Engineer: The target is a DUF6957 domain-containing protein from Pseudoalteromonas, possibly just one domain of it.

Target sequence: MKLVTKLTDWAIVEVADADIGVRSKPLFLWGIVQEDQLGRYETGHYVCTSLIKSIAPTLMQVVTKSNNTYELSGSGQRIKVSIKEFEKLIEGYSPREISQLSSTTSLN

Starting nanobody, numbered sequentially along the chain: DVQLQESGGGLVQAGGSLRLSCAASGSLTFNGIVGWWRQAPGKEREFVARILLRVITDLADSVKGRFTISIDSAENTLALQMNRLKPEDTAVYYCFAKEGGEYWGQGTQVTVSS

Predicted structure:
């Protein structure tokens, strides 16, 4: 039985200036938990995943290197961030909050 | 309890090499943001190297090409290989991890003599 974590407000994150050898640029998934069938996360909390291993667009699913499956709900975006910005995403800032910090206009 | 313990510091001549290790205990597995910072006497602590999510490496410009950061999953240790050391590398080196919480080691002294 394959259990999924459903994410909304999701983003496919490309980290600029990250080079992990001859592979394509690393991609990560960020999103807000809509439903977690594995029971790891509460609804409304953010997730910043491990490296994306594969994307199945017809299923709207993403599999990560840790072998977790995420289902993408609704619309999302693809963003490109610096390593410093990616650090903040890992720490729990949203893509919107990252944009505000970069412009030095912050809501805190 | 989660603890970080550095080892491998010491005195070395300029041009030499050292390998620092940071062992993690408890539930910490280096799956978040992990790395090394250093502090020379009278200076602020400065970034040296880090790994994000076990994949993204980032090194300070002053150490690129000389230092390499890695994780040994089997030993659950974070390593910093330091080559072509310069007197300017003299500092206390701190292991750092952010995985659910923020954790710092107690530091290990590296002294590079000319």
């Amino acid at each position: 039985m394959k259990l999924v974590t459903k994410l909304t407000d999701w983003a496919i994150v490309e980290v600029a200036d990250a080079d992990i050898g001859v592979r394509s640029k690393p991609l990560f998934l960020w999103g807000i938990v809509q439903e977690d069938q594995l029971g790891r996360y509460e609804t409304g909390h953010y997730v910043c995943t491990s490296l994306i291993k594969s994307i199945a667009p017809t299923l709207m699913q993403v599999v990560t290197k840790s072998n977790n499956t995420y289902e993408l709900s609704g619309s999302g975006q693809r963003i490109k961030v610096s390593i410093k910005e990616f650090e903040k995403l890992i720490e729990g800032y949203s893509p919107r909050e990252i944009s505000q910090l970069s412009s030095t206009t912050s809501l805190n | 309890d989660v603890q970080l313990q550095e080892s491998g510091g010491g005195l070395v001549q300029a041009g030499g090499s050292l390998r620092l290790s940071c062992a993690a205990s408890g539930s910490l597995t280096f799956n978040g943001i992990v790395g090394w910072w250093r502090q020379a006497p009278g200076k602020e602590r400065e970034f040296v190297a880090r790994i994000l999510l076990r994949v993204i490496t980032d090194l300070a410009d002053s150490v690129k090409g000389r230092f390499t950061i890695s994780i040994d999953s089997a030993e659950n240790t974070l390593a910093l290989q330091m080559n072509r050391l310069k007197p300017e590398d003299t500092a206390v080196y701190y292991c750092f991890a952010k995985e659910g919480g923020e954790y710092w080691g107690q530091g290990t002294q590296v002294t590079v003599s000319s």

Analyst: All structures and binding effects here are model predictions, so experiments might show something different.

Engineer: The first mutant combines V34->A and L53->M. Binder V34, in CDR1, has no steady contact, while L53, in CDR2, packs against target F28, F86 and I90. Is predicted binding lower or higher?

Analyst: Much higher, so this becomes the current lead. M53 keeps those contacts and adds target T49, while A34 stays out of contact. Flexible methionine may fit this hydrophobic patch better than branched leucine, though A34 could contribute indirectly.

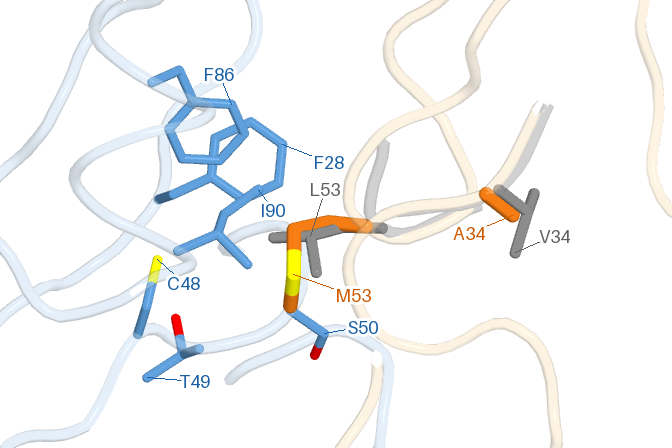
L53->M and V34->A near target F28, T49, F86 and I90, with old side chains gray, new ones orange and target residues blue. The close-ups each come from a single predicted structure, whose polar contacts are dashed; the text counts only contacts that most of the models share.

Engineer: In CDR2, binder L52 rests against target F86, E87 and I90, and V55 against I20 and F28. Is the L52->P, V55->L mutant predicted to bind more strongly than the current lead?

Analyst: No, far more weakly, and it has no reliable pose. Proline restricts the backbone and may distort the loop, but the larger L55 could also be responsible.

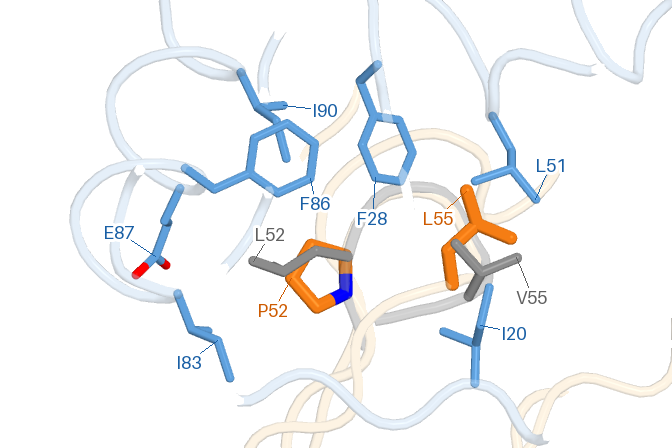
L52->P and V55->L overlaid on the lead's pose, near target I20, F28, F86 and I90.

Engineer: Binder V55 touches target I20 and F28, and D58 touches I83. Is modelled binding impaired by V55->A with D58->Y?

Analyst: No, it is predicted to be preserved, and the lead stays. A55 only grazes its partners, Y58 still meets I83, and binder I56 loses target P26. Both positions may be tolerant, or their effects may cancel.

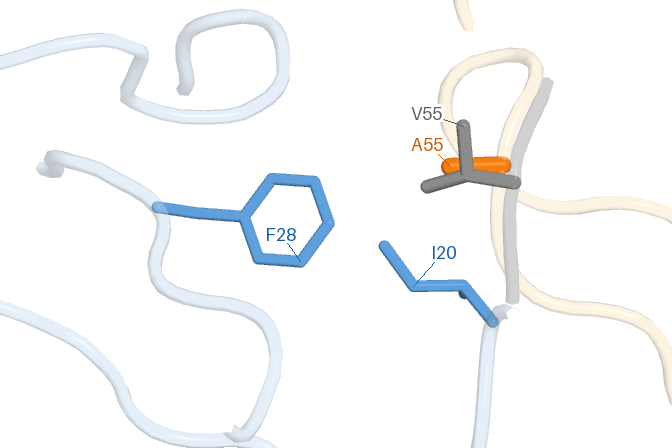
V55->A beside target I20 and F28.

Engineer: Take M53->L with D58->E. Binder M53 contacts target F28, T49, F86 and I90, and D58 contacts I83. Does this mutant bind more tightly or more loosely?

Analyst: Much more loosely in the prediction, with no dependable placement. That fits a preference for methionine at 53, although the longer acid at 58 may share the blame.

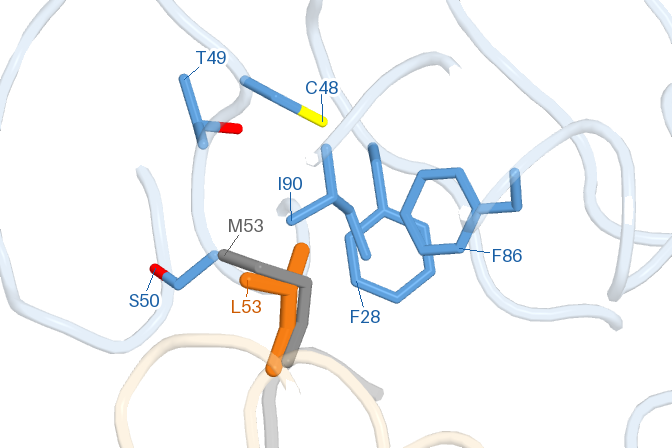
M53->L among target F28, T49, F86 and I90.

Engineer: Binder G32, in CDR1, grazes target I90, while I56, in CDR2, nestles among V15, A18, P26, F28, I83 and F86. Suppose I say G32->Q with I56->Y would impair recognition. True?

Analyst: True, predicted recognition suffers badly. Q32 packs against target I90, and Y56 keeps the old partners and adds I20, so lost contacts don't explain it. Perhaps this hydrophobic hollow poorly accommodates a large ring with a polar hydroxyl.

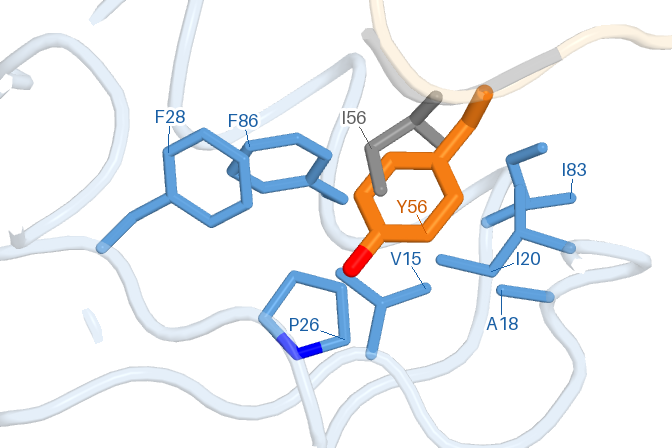
I56->Y among target V15, A18, I20, P26, F28, I83 and F86.

Engineer: Binder D58 touches target I83, and E99, in CDR3, has no lasting contact. True or false: D58->E with E99->R changes binding very little.

Analyst: False; predicted binding deteriorates. E58 still meets I83 and R99 finds no steady partner, but binder R50 loses its packing against target E87, and binder L52 against F86. The interface may shift subtly. The drop is smaller than when D58->E accompanied M53->L, which points toward leucine having hurt there.

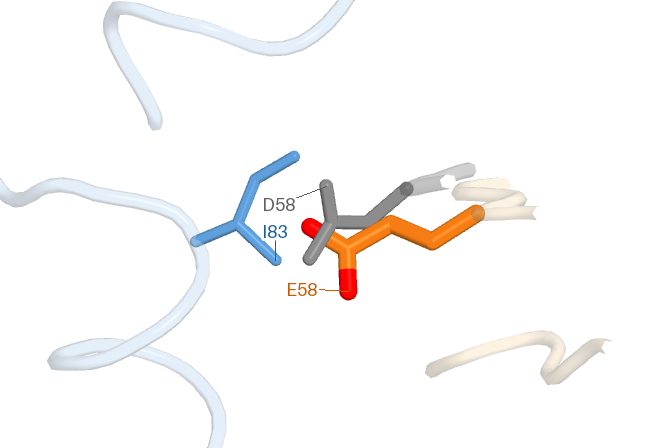
D58->E beside target I83.

Engineer: Binder I33, in CDR1, lies against target E87, I90 and E91, and K98, in CDR3, forms a salt bridge with E91. Is binding lower or higher after I33->V and K98->G?

Analyst: Lower, by the prediction. V33 keeps E87 and I90 but no longer reaches E91, and G98 makes no steady contact. Both substitutions withdraw from target E91, suggesting that this helix residue is worth covering.

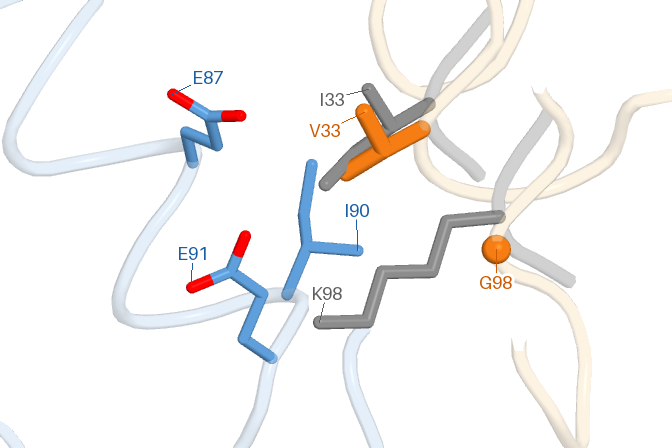
I33->V and K98->G near target E87, I90 and E91.

Engineer: Binder G32 brushes target I90, and L52 packs against F86, E87 and I90. Is the G32->F, L52->N mutant a stronger binder than the current lead?

Analyst: No, it is predicted to be far weaker, with no trustworthy pose. Asparagine would put a polar amide against a largely hydrophobic helix face, a plausible cost, though the ring at 32 may also fit badly.

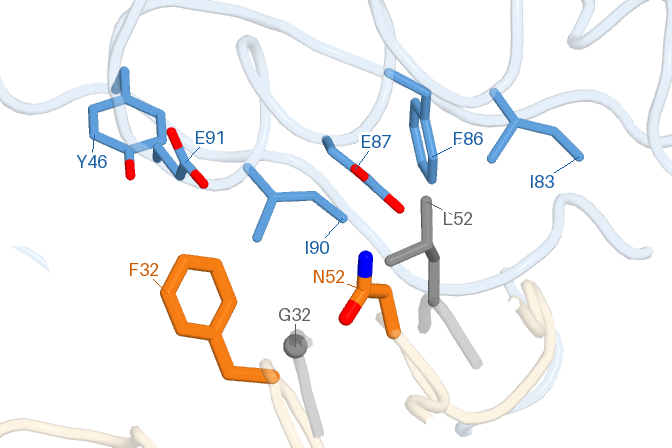
L52->N and G32->F near target Y46, F86, E87 and I90.

Engineer: Is binding impaired by G32->V with I33->L? The binder's glycine just reaches target I90, and its isoleucine contacts E87, I90 and E91.

Analyst: Yes, severely in the prediction, and the binder cannot be placed with confidence. Both new residues are hydrophobic, so shape may be the problem: altered branching at adjacent positions could disturb how CDR1 meets the helix.

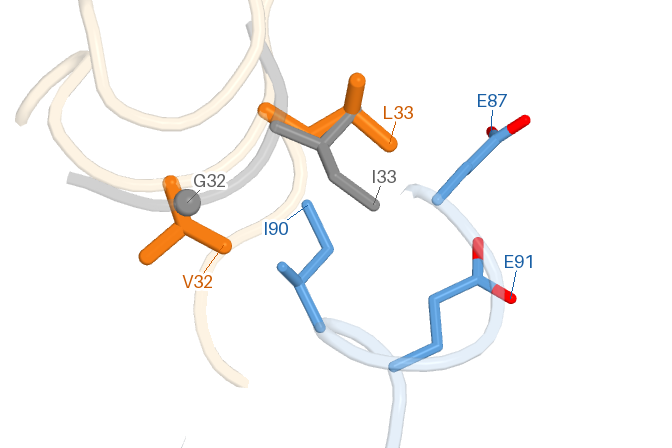
I33->L and G32->V near target E87, I90 and E91.

Engineer: Consider G32->R with K98->Y. Binder G32 skims target I90, and K98 packs and pairs its charge with E91. Does this bind more tightly or more loosely?

Analyst: More tightly, as modelled, and it becomes the current lead. R32 packs against target I90 and hydrogen-bonds to the backbone of C48 and I90. Y98 packs against target E91 and hydrogen-bonds to its backbone. These bonds plausibly outweigh losing the salt bridge and binder V55's contact with target I20, but the credit can't be divided.

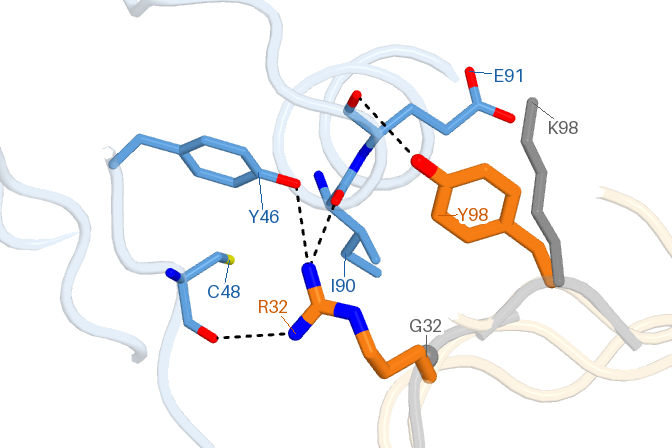
K98->Y and G32->R near target Y46, C48, I90 and E91.

Engineer: Binder R54, in CDR2, has no steady partner, and E102, in CDR3, sits close to the like charge of target E91. My claim is that R54->E with E102->T would impair recognition. True?

Analyst: Not true; predicted recognition improves, and this is now the current lead. E54 lightly touches target K65, and T102 makes no steady contact. The likely reason is electrostatic: an acid replaces a base near a lysine, and a repulsion between acids disappears.

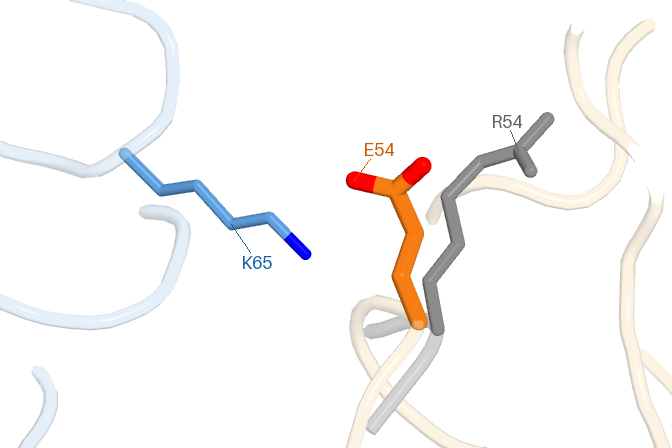
R54->E near target K65.

Engineer: Binder R32 bonds to the backbone of target C48 and I90, and L52 contacts F86, E87 and I90. True or false: R32->T with L52->F changes binding very little.

Analyst: False; predicted binding deteriorates sharply. T32 loses the hydrogen bonds and only grazes I90. F52 adds target I83, binder M53 gains target C48, and binder E54 forms a salt bridge with K65. However, binder I33 loses its packing against E87 and E91, and binder R50 against E87. The ring may push its neighbors off the helix.

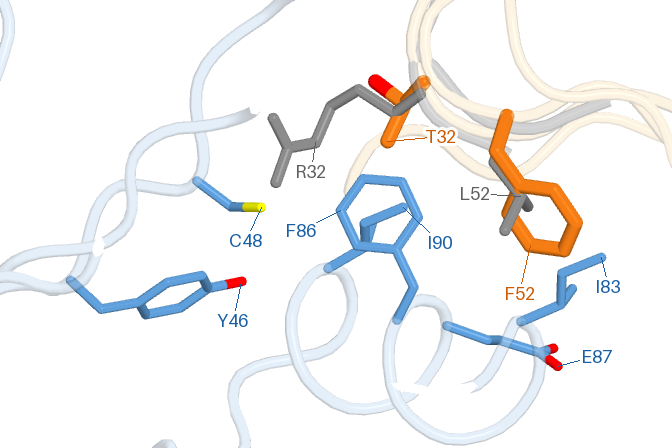
L52->F and R32->T near target C48, I83, F86, E87 and I90.

Engineer: Binder L52 sits against target F86, E87 and I90, and I56 fills the hollow around V15, F28 and I83. Is binding lower or higher after L52->F and I56->R?

Analyst: Predicted binding is much lower, and no convincing pose emerges. Burying arginine's charge among hydrophobic residues is probably costly, and phenylalanine may again be too bulky.

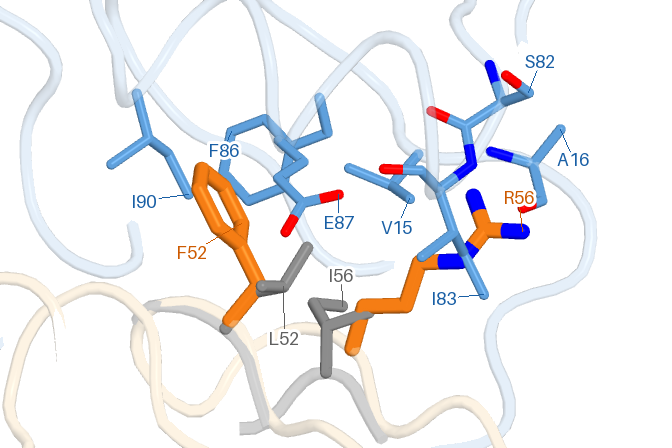
I56->R and L52->F overlaid on the lead's pose, near target V15, I83, F86 and I90.

Engineer: Binder R50, in CDR2, forms a salt bridge with target E87, which L52 also touches along with F86 and I90. Does R50->I with L52->I give a stronger binder than the current lead?

Analyst: No, a far weaker one by prediction, with its position unresolved. Isoleucine at 50 cannot pair with the acid, and at 52 it branches closer to the backbone than leucine does. Either could matter.

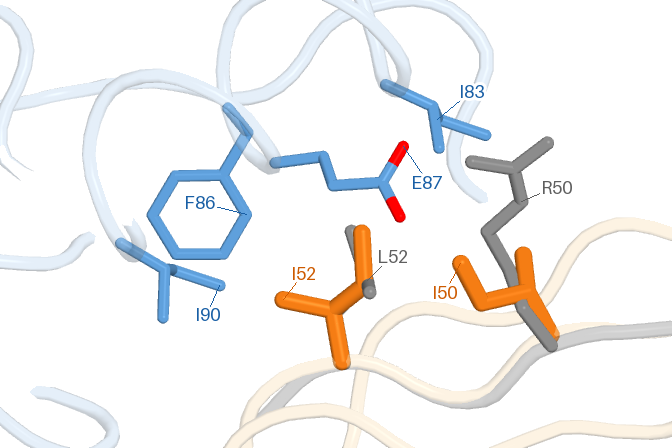
L52->I and R50->I overlaid on the lead's pose, near target I83, F86, E87 and I90.

Engineer: Binder R32 hydrogen-bonds to the target backbone at C48 and I90, and in this lead Y98 simply packs against E91. Is binding impaired by R32->Y with Y98->K?

Analyst: Yes, the predicted loss is large. K98 forms salt bridges with target E87 and E91, while Y32 hardly reaches I90. The new charge pairs apparently cannot replace arginine's backbone bonds and tyrosine's packing.

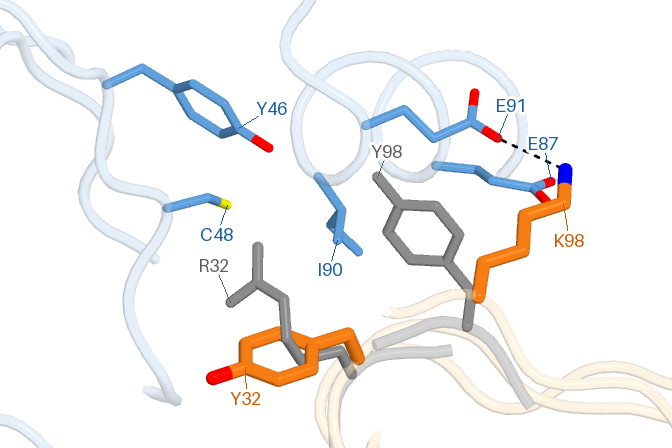
Y98->K and R32->Y near target C48, E87, I90 and E91.

Engineer: Binder E54 lightly touches target K65, and Y98 lies against E91. With E54->Y and Y98->R, is binding tighter or looser?

Analyst: Looser, the prediction says. Y54 has no steady contact, and R98 forms a salt bridge with target E91. An exposed salt bridge may be worth less than tyrosine's packing, or the acid near K65 may be missed.

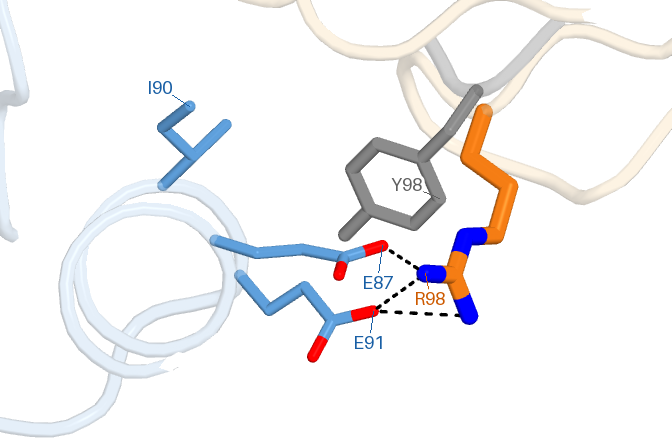
Y98->R near target E87, I90 and E91.

Engineer: Binder R32 holds the backbone of target C48 and I90, and M53 now contacts target F28, T49, S50, F86 and I90. R32->G with M53->L would impair recognition: true?

Analyst: True, and heavily so in the prediction. G32 loses the hydrogen bonds, and L53 misses target T49 and S50. Binder L52 also loses F86, and binder I56 loses P26. Both long side chains seem to provide reach that the starting residues lack.

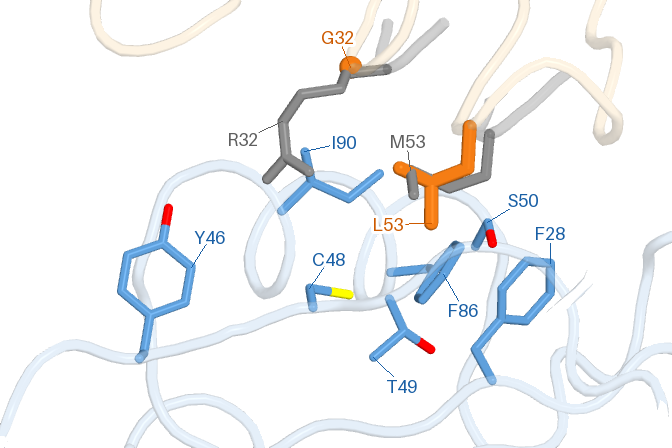
M53->L and R32->G near target F28, C48, T49, S50, F86 and I90.

Engineer: Binder I33 touches target E87, I90 and E91, and M53 spans the patch from F28 to I90. True or false: I33->V with M53->G changes binding very little.

Analyst: False; computed binding falls steeply. V33 loses E91, and G53 only skims F28 and I90. Binder Y98 gains target I90, while L52 loses it. Removing methionine probably leaves a gap in the hydrophobic core of the interface.

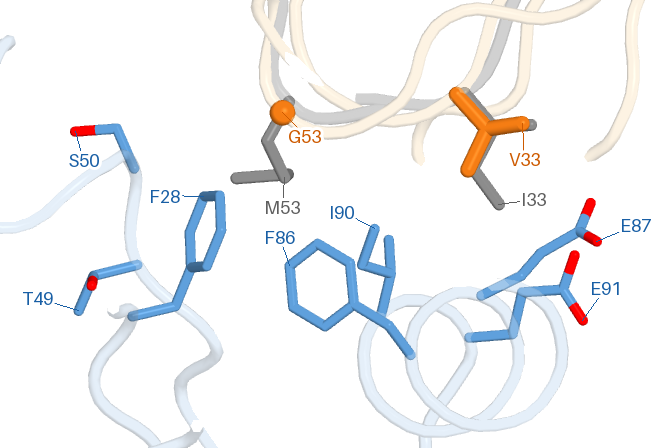
M53->G and I33->V near target F28, F86, E87, I90 and E91.

Engineer: Binder I56 contacts target V15, A18, P26, F28, I83 and F86, and D58 contacts I83. Is binding lower or higher after I56->S and D58->H?

Analyst: Far lower by prediction, without a credible pose. Small, polar serine would leave the hollow unfilled, which seems the likelier cause, though histidine's effect isn't separated.

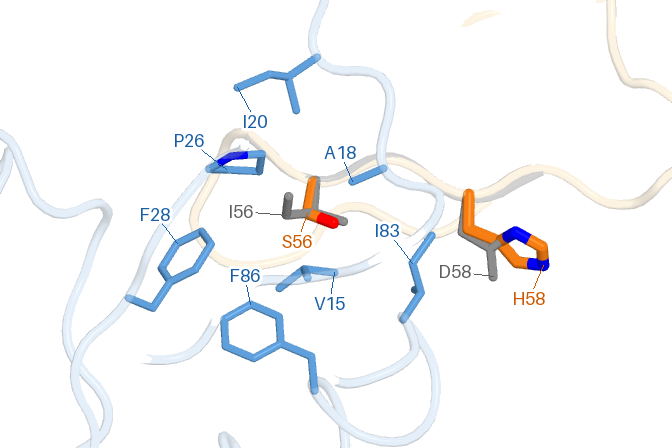
I56->S and D58->H overlaid on the lead's pose, near target V15, P26, F28, I83 and F86.

Engineer: Which design comes out best overall?

Analyst: The one carrying G32->R, V34->A, L53->M, R54->E, K98->Y and E102->T. It is predicted to bind far better than the start, with a confidently modelled interface.

Its sequence is: DVQLQESGGGLVQAGGSLRLSCAASGSLTFNRIAGWWRQAPGKEREFVARILMEVITDLADSVKGRFTISIDSAENTLALQMNRLKPEDTAVYYCFAYEGGTYWGQGTQVTVSS

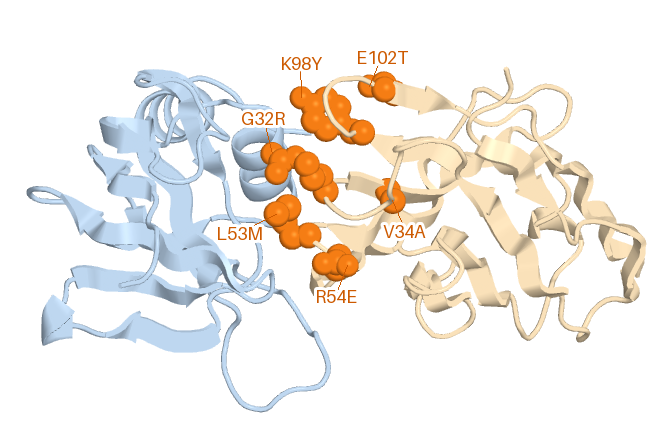
The final complex, with the target pale blue, the binder pale orange and side chains that differ from the start as orange spheres.

Engineer: What does this target want from a binder?

Analyst: The predictions favor well-fitted hydrophobic side chains in CDR2: leucine at 52 against target F86 and I90, methionine at 53 reaching from F28 to T49 and S50, and isoleucine at 56 in the hollow around V15 and I83.

Around that core, they favor arginine at 32 for bonds to the target backbone, isoleucine at 33 along the helix, arginine at 50 opposite target E87, and tyrosine at 98 against E91. An acid at 54 near target K65 and a neutral residue at 102 also appear helpful, while 55 and 58 allow some variation.

They disfavor polar, charged or bulky replacements at 52 and 56, shorter side chains at 32, 33 and 53, and trading the tyrosine at 98 for a salt bridge. Since the substitutions all come in pairs, these preferences for individual positions remain inferences.